Mutating a minibinder against bacterial hypoxanthine phosphoribosyltransferase

Target sequence: MTIQNDISEIVLSVEDIEAINKELGARITKDYEGKKPVLVGLLKGSIMFMADLIKHVDTHMEIDFMDVSSYVGTKSTGEVKILKDLSTSVEGRHIIIVEDIVETGTTLNSIIEFLTYRKAASIEIVTLLDKPVPERKLDVEVKYIGTKIPDGFVVGYGLDFDQQYRNLPYIGLLKPEFYS

Starting binder: MSEEDILEEFMAYEARFLRENLGIDDEEYIRSFVKRQARIFKPFYRRQLKERGMTMEEYFEVWKKR

A model of the two together, with the target as the first chain:
Amino acid sequence: MTIQNDISEIVLSVEDIEAINKELGARITKDYEGKKPVLVGLLKGSIMFMADLIKHVDTHMEIDFMDVSSYVGTKSTGEVKILKDLSTSVEGRHIIIVEDIVETGTTLNSIIEFLTYRKAASIEIVTLLDKPVPERKLDVEVKYIGTKIPDGFVVGYGLDFDQQYRNLPYIGLLKPEFYS
Amino acid sequence: MSEEDILEEFMAYEARFLRENLGIDDEEYIRSFVKRQARIFKPFYRRQLKERGMTMEEYFEVWKKR
């Protein structure tokens, strides 16, 4: 039995993802020439996108990771908890936050606030998927977008449902019986 | 209005977003981006119509409001 049977349709094939990574990588390379950007992956969902995207960023750069979640022990309260913070200072650095999907953007607003307080020289976002929802609260434009998707429950290539499906090599629609 | 007509308007709308909001001037890149989005768009809207009774036109109008 394969987890691929839980998928109704492929949204982004392996080939689509590679094309996106090449395109985004080339744009970042051009825009950040000489700036030595730090690409900050948001764990865990960005892991595959980060790994593949950076292979196409052909300029001097660094990587780091953050793990940020809602406050433990309560329903989402607007507070965020840093489970894993950056390993080096961002002061004076050009930061690109690497996301798998942007929906409401509430967590991104908090991360941008942290990095601004820490005096990052610039902050931009690269996302594989942009999924605009009515509850969208993100205050900034996402500069680097792999693709926009309208609606649907997507998994794969790091995106999960209940910690499952991250290991699919593509982005797919999860069949309704698995999440309703 | 046909689904192809709506998809064509969607592609034009997204191309304007790339040019105006993101400042992209690479027309080959814009073409590749919007073609991929249009290809992805169809199965999402087929599913939405089945599950929610929403037309492609209705969903595209919601899309434009963000």

Every structure and binding effect described here is a computational prediction, not a measurement.

Step 1. In terms of predicted binding, Y45W made the binder far superior to the starting design, and it became the incumbent, the best design so far. Neither tyrosine nor tryptophan at this helix 2 position touched the target steadily. Elsewhere, binder Phe41 gained packing against target Lys148 and Ile149, and binder Arg66 formed a salt bridge with target Asp151, while some other packing was lost. The larger ring may have acted indirectly, by adjusting how the helices sat.

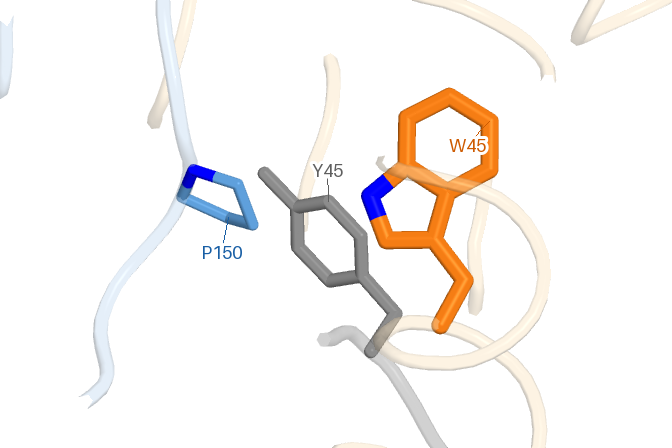
Y45W near target Pro150, with the old side chain gray, the new one orange and target residues blue. Throughout, dashed lines are the polar contacts of just the one model drawn; only those that persist from model to model count as bonds in the text.

Step 2. When the binder carried R66V, its predicted affinity fell sharply. The terminal arginine had packed against target Pro132, hydrogen-bonded to its backbone and paired with Asp151. Valine offered only nonpolar contact with Pro132 and Pro134, and binder Phe41 lost its recently gained packing. The polar links probably helped to hold this particular pose.

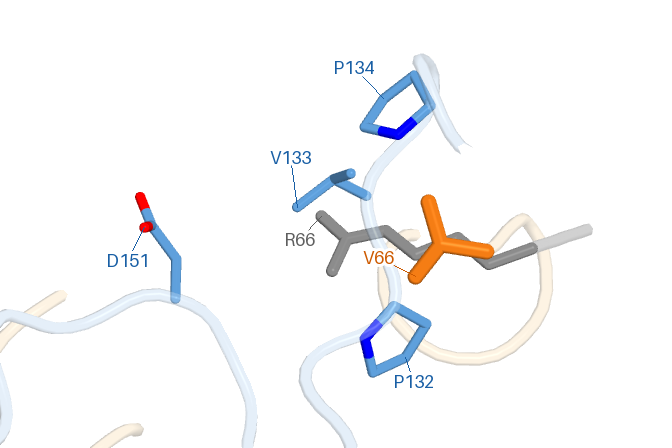
R66V with target Pro132, Val133, Pro134 and Asp151.

Step 3. L22W amounted to a large predicted setback. Leu22, in binder helix 1, had only grazed target Glu141, Val142, Lys143 and Ile145, yet with tryptophan the complex could not be modelled with confidence. Such light contacts did not explain the loss; the leucine may have supported the binder's own fold.

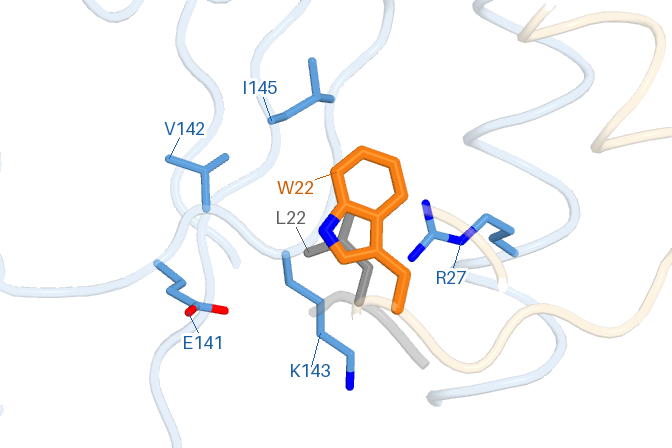
L22W with target Arg27, Glu141, Val142, Lys143 and Ile145.

Step 4. For the variant with L22R, Y29F, F41W and W63R, predicted affinity was much lower than the incumbent's. No reliable pose emerged. In the incumbent, Tyr29 hydrogen-bonded to target Arg27, which phenylalanine cannot do, Phe41 lay against target Lys148 to Pro150, and Trp63 covered target Pro132 and Lys148. With all these disturbed along with the binder's sensitive Leu22, no single cause could be identified.

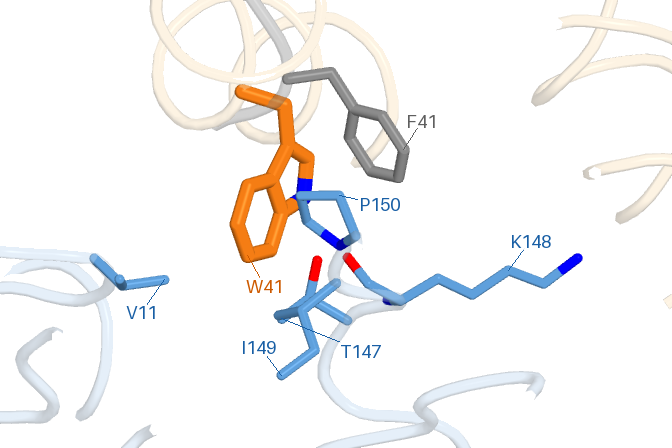
F41W, laid onto the earlier design's pose, with target Val11 and Thr147 to Pro150.

Step 5. Together, L22D, R39N, Y59K and R66Y left the binder far inferior to the incumbent in modelled binding. Binder Asp22 brought a negative charge close to target Glu141. The mutations at 39 and 66 removed salt bridges with target Asp16 and Asp151, and binder Lys59 found no steady partner. A poorer charge match with these acidic residues was a plausible shared cause.

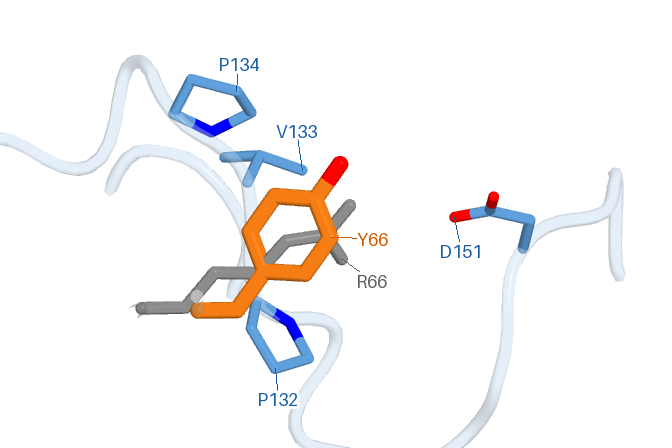
R66Y with target Pro132, Val133, Pro134 and Asp151.

Step 6. With R36Y, the binder's expected affinity dropped steeply. Arg36, in binder helix 2, had packed against target Ile20 and formed a salt bridge with Glu23, and the tyrosine variant could not be placed reliably. The site seemed to suit a flexible carbon chain with a positive tip better than a rigid, neutral ring.

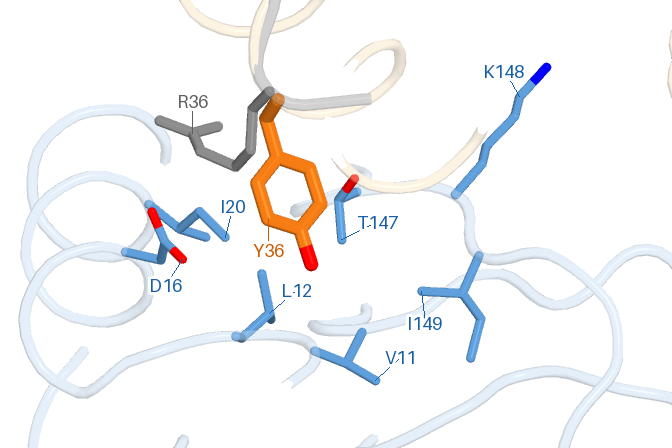
R36Y, laid onto the earlier design's pose, with target residues including Leu12, Asp16, Ile20 and Thr147.

Step 7. The combination of F17Y, I24D, R39N and F44W was a predicted setback. Binder Tyr17 hydrogen-bonded to target Glu141, binder Asp24 paired with target Arg27, and binder Trp44 added a hydrogen bond to the backbone of target Asp151. These gains apparently did not repay the costs, which included position 17's packing against target Ile145 and position 39's salt bridge with target Asp16.

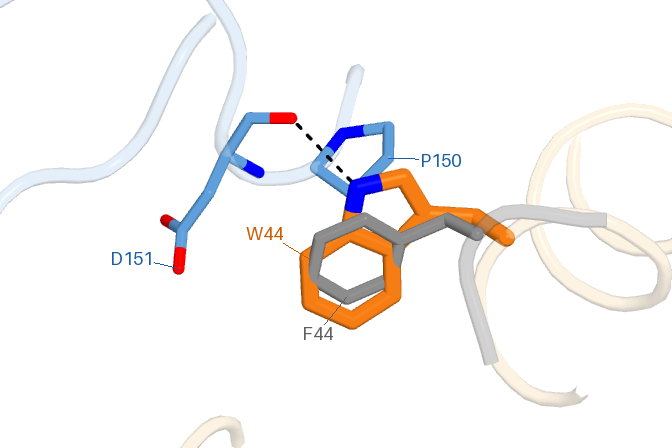
F44W with target Pro150 and Asp151.

Step 8. Variant F44D had a lower computed affinity than the incumbent. Phe44, in binder helix 2, had rested against target Pro150 and Asp151, whereas aspartate reached only Pro150. A small, negative side chain was probably a poor cover for a proline with an acidic neighbor.

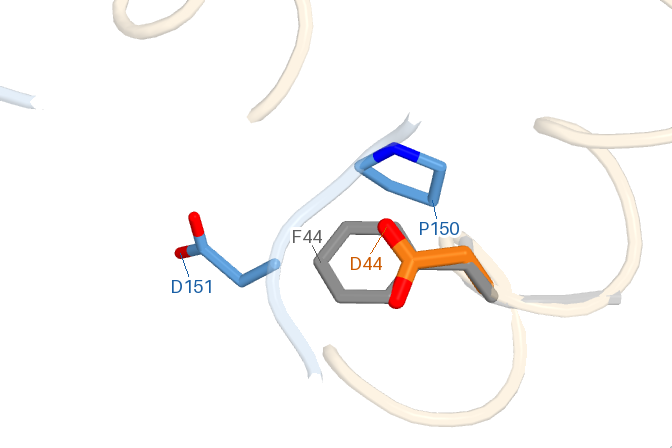
F44D with target Pro150 and Asp151.

Step 9. As a predicted binder, the F41P variant was far inferior to the incumbent. Binder Phe41 had packed along target Lys148, Ile149 and Pro150; proline merely brushed Glu9 and Ile10. Binder Phe17 and Ile40 also lost packing, and binder Arg47 lost a salt bridge with target Glu9. Proline lacks a backbone NH, so it may have distorted helix 2 as well as removing the ring.

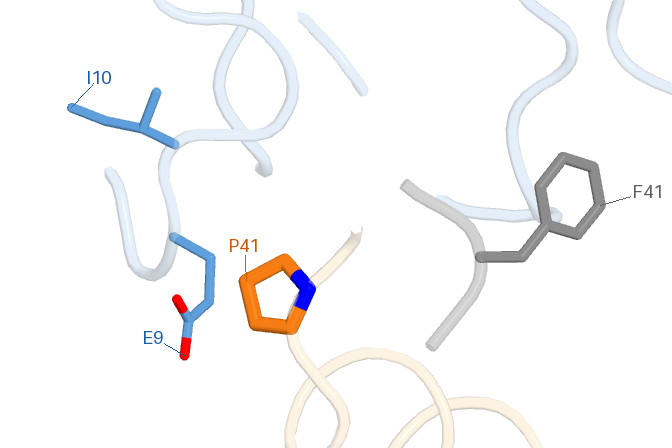
F41P, with the old binder laid onto the new pose, near target Glu9 and Ile10.

Step 10. Given N21R, P43L, E57Q and Y59F, the binder rose in predicted affinity and became the incumbent. Binder Asn21 had scarcely reached target Glu141, but the longer, positive arginine formed a salt bridge with it. Binder Phe59 settled against target Pro150, which tyrosine had only grazed. Binder Leu43 kept proline's contact with target Glu9 and perhaps steadied the helix, while binder Gln57 stayed clear of the target. The credit could not be divided among them.

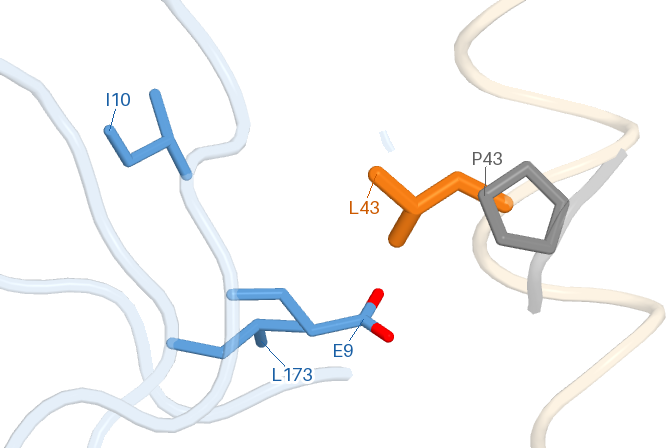
P43L with target Glu9, Ile10 and Leu173.

Step 11. F33H, R39S, L43I and R66K added up to a modelled setback. Binder His33 touched target Thr147 instead of Ile145 and Lys148, and binder Ser39 lost both the salt bridge with target Asp16 and a hydrogen bond to the Val11 backbone. Binder Arg36 switched from target Glu23 to Asp16. Positions 43 and 66 kept their contacts, so the losses at 33 and 39 were the likelier causes.

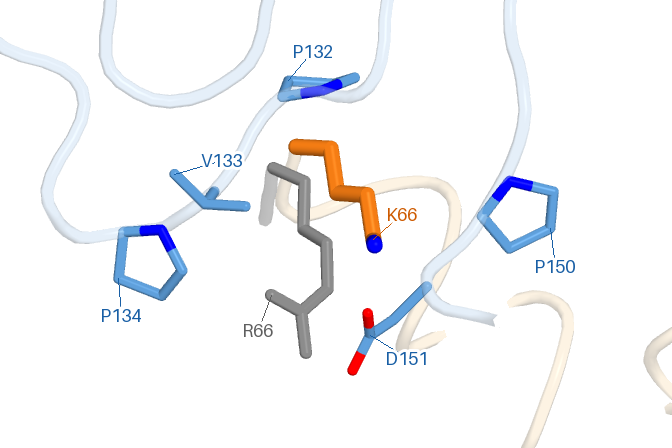
R66K with target Pro132, Val133, Pro134, Pro150 and Asp151.

Step 12. For the variant with I24V, F33W, I40V and Q48K, predicted affinity was higher, making it the new incumbent. Binder Trp33 kept phenylalanine's packing against target Ile145 and Lys148 and added hydrogen bonding to the backbone of Ile145 and Gly146, something its ring NH allows. Binder Lys48 formed a salt bridge with target Asp151, where glutamine had made no steady contact. Binder Val24 drew back from target Arg27, and binder Val40 traded target Val11 and Ile149 for Thr147. The new polar links were plausible contributors, though neither was tested alone.

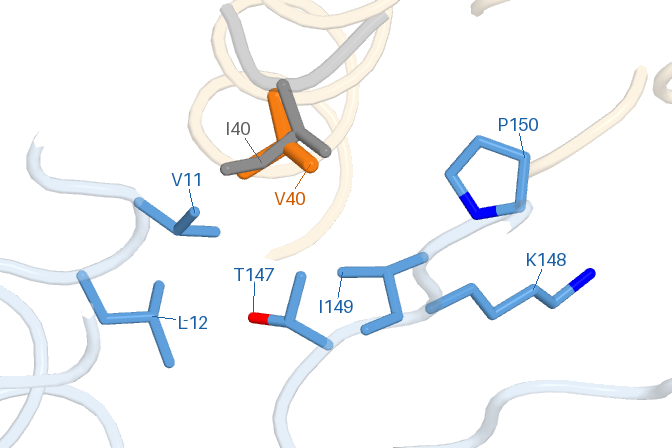
I40V with target Val11, Leu12 and Thr147 to Pro150.

Step 13. In modelled binding, E14Q, Y29Q, F44L and K48R made the binder far inferior to the incumbent. The model found no dependable pose. Neutralizing binder Glu14 ruled out its salt bridge with target Lys148. The binder also gave up the Tyr29 ring against target Glu23 and Arg27, and the Phe44 ring against target Val11, Ile149, Pro150 and Leu173. Any of these could have mattered, while K48R at least conserved charge.

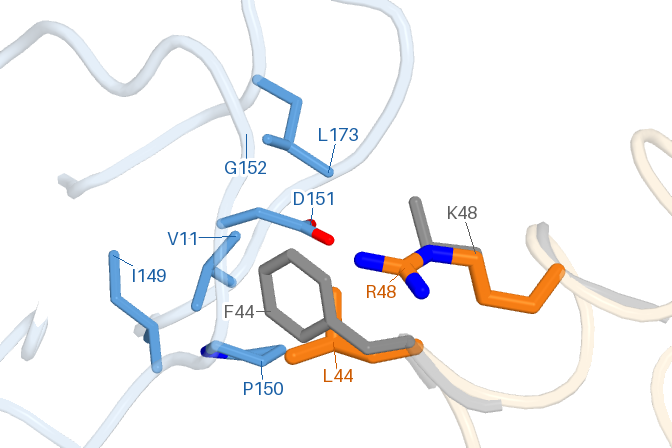
F44L and K48R, laid onto the earlier design's pose, with target residues including Val11, Pro150, Asp151 and Leu173.

Step 14. Once the binder carried F17I, L22F, W63F and R66E, its predicted affinity fell a long way. Binder Ile17 lost target Ile145 and only skimmed Lys148, and binder Phe63 kept target Pro150 but lost Lys148. New packing by binder Phe22 against target Glu141 and Lys143, and by binder Glu66 against target Pro132, did not compensate. Uncovering target Lys148 may have been costly, as may replacing binder Leu22.

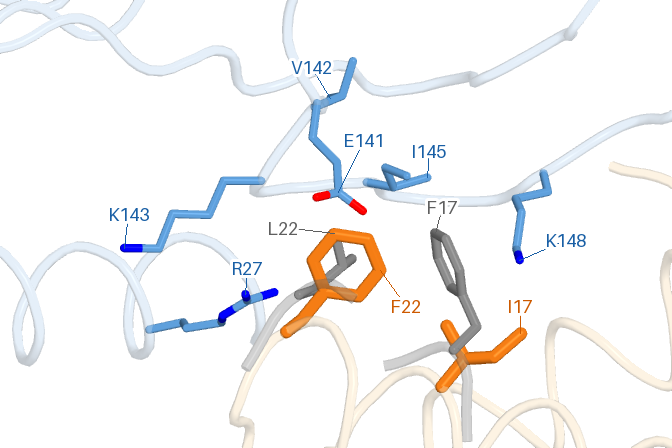
L22F and F17I with target residues including Glu141, Lys143, Ile145 and Lys148.

Step 15. F17W, Y29I, V40I and R66Q came out as a neutral change in predicted binding, and the incumbent stayed. Binder Trp17 held target Lys148 but not Ile145, binder Ile29 kept tyrosine's packing without its hydrogen bond, and binder Trp33 lost its backbone hydrogen bonds. Wider packing by binder Ile40, across target Val11, Thr147 and Ile149, may have offset this. Binder Gln66 lay against target Pro132; the arginine it replaced had already lost its polar links, which perhaps made it dispensable.

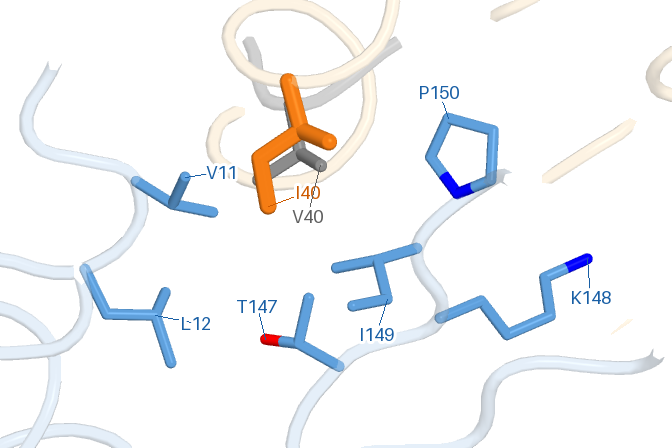
V40I with target Val11, Leu12 and Thr147 to Pro150.

Step 16. The variant with E14S, F17T, L22Y and L43A had a much lower expected affinity than the incumbent. Binder Ser14 and Thr17 no longer held the target, giving up the salt bridge and ring packing at target Lys148, and binder Lys48 lost its link to target Asp151. Binder Tyr22 reached target Ile145 and hydrogen-bonded to Lys148, apparently an inadequate substitute. Position 43 remained marginal to the interface.

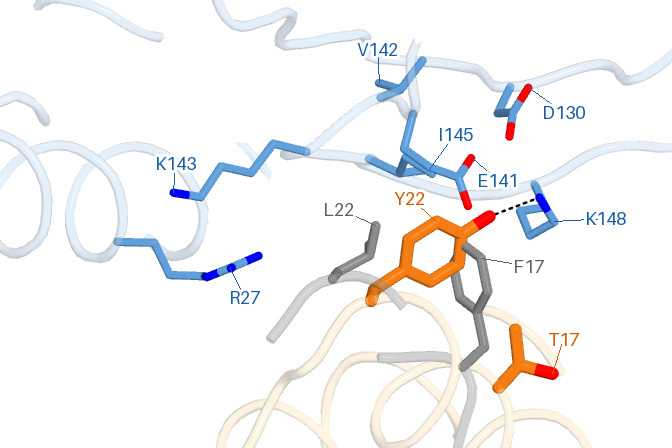
L22Y and F17T with target residues including Glu141, Ile145 and Lys148.

Step 17. Q37V, K48V, F59L and R66L left the binder on par with the incumbent in predicted binding, and they were not kept. Binder Val37 lost the hydrogen bond to the target Lys148 backbone but packed against Thr147. Binder Val48 exchanged the salt bridge with target Asp151 for contact with Leu173. Binder Leu59 left target Pro150, while binder Leu66 covered target Pro132 to Pro134. New nonpolar contact seemed to balance the losses.

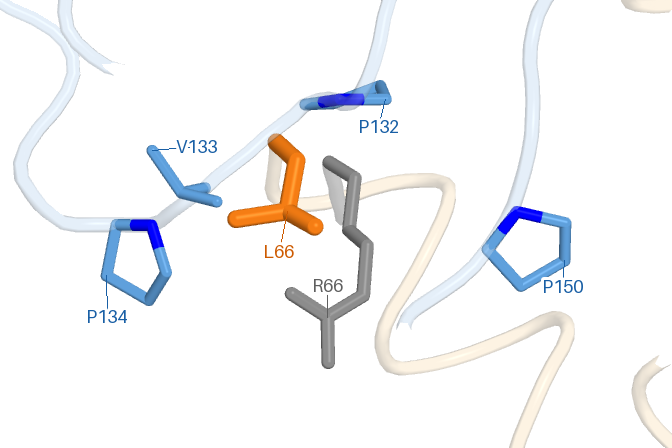
R66L with target Pro132, Val133, Pro134 and Pro150.

Step 18. With Y29M, S32R, R39K and F44W, the binder's computed affinity fell. Binder Arg32 turned a hydrogen bond with target Glu23 into a salt bridge, binder Lys39 still paired with target Asp16, and binder Trp44 again bonded to the target Asp151 backbone. However, binder Met29 lost the hydrogen bond to target Arg27, and binder Trp33 lost its backbone bonds. Similar losses had been tolerated in step 15, so the contacts did not fully explain the decline.

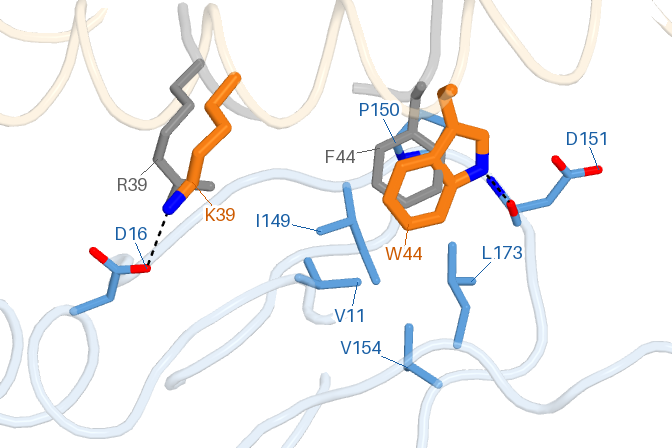
F44W and R39K with target residues including Val11, Asp16, Pro150, Asp151 and Leu173.

The best design overall was the incumbent from step 12, carrying N21R, I24V, F33W, I40V, P43L, Y45W, Q48K, E57Q and Y59F. It had a confidently modelled interface and was predicted to bind far better than the starting design.

Final binder: MSEEDILEEFMAYEARFLRERLGVDDEEYIRSWVKRQARVFKLFWRRKLKERGMTMQEFFEVWKKR

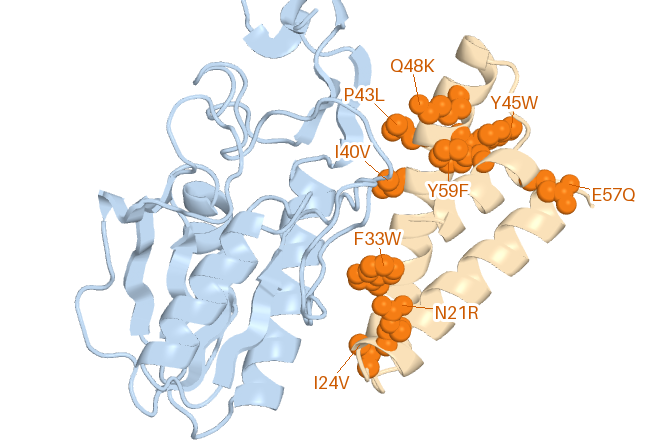
The final complex, with the target pale blue, the binder pale orange and side chains that differ from the start as orange spheres.

The predictions favored aromatic cover along the target stretch from Ile145 to Pro150, supplied by binder Phe17, Trp33, Phe44, Phe59 and Trp63. Target Lys148 was the hub, met by several of those rings, by the negative charge of binder Glu14 and by a backbone hydrogen bond from binder Gln37. Around this center, they favored positive side chains facing target acids: binder Arg21 at Glu141, Arg36 at Glu23, Arg39 at Asp16 and Lys48 at Asp151. Binder Tyr29 and Ser32 added hydrogen bonds to the target helix at Arg27 and Glu23.

The best single-mutation evidence supported binder Arg36, Phe41, Phe44, Leu22 and Trp45, the last two despite little direct contact. Binder positions 29, 37, 40, 48, 59 and 66 accepted alternatives within neutral combinations, as did 17 when given tryptophan, although Arg66 mattered while it held its polar links. The predictions argued against proline at binder position 41, aspartate at 44, tyrosine at 36 and small side chains at 14 and 17. Every variant that replaced binder Leu22, Arg39 or Phe44 fared worse, mostly alongside other mutations, and extra hydrogen bonds or salt bridges alone were no guarantee of better predicted binding.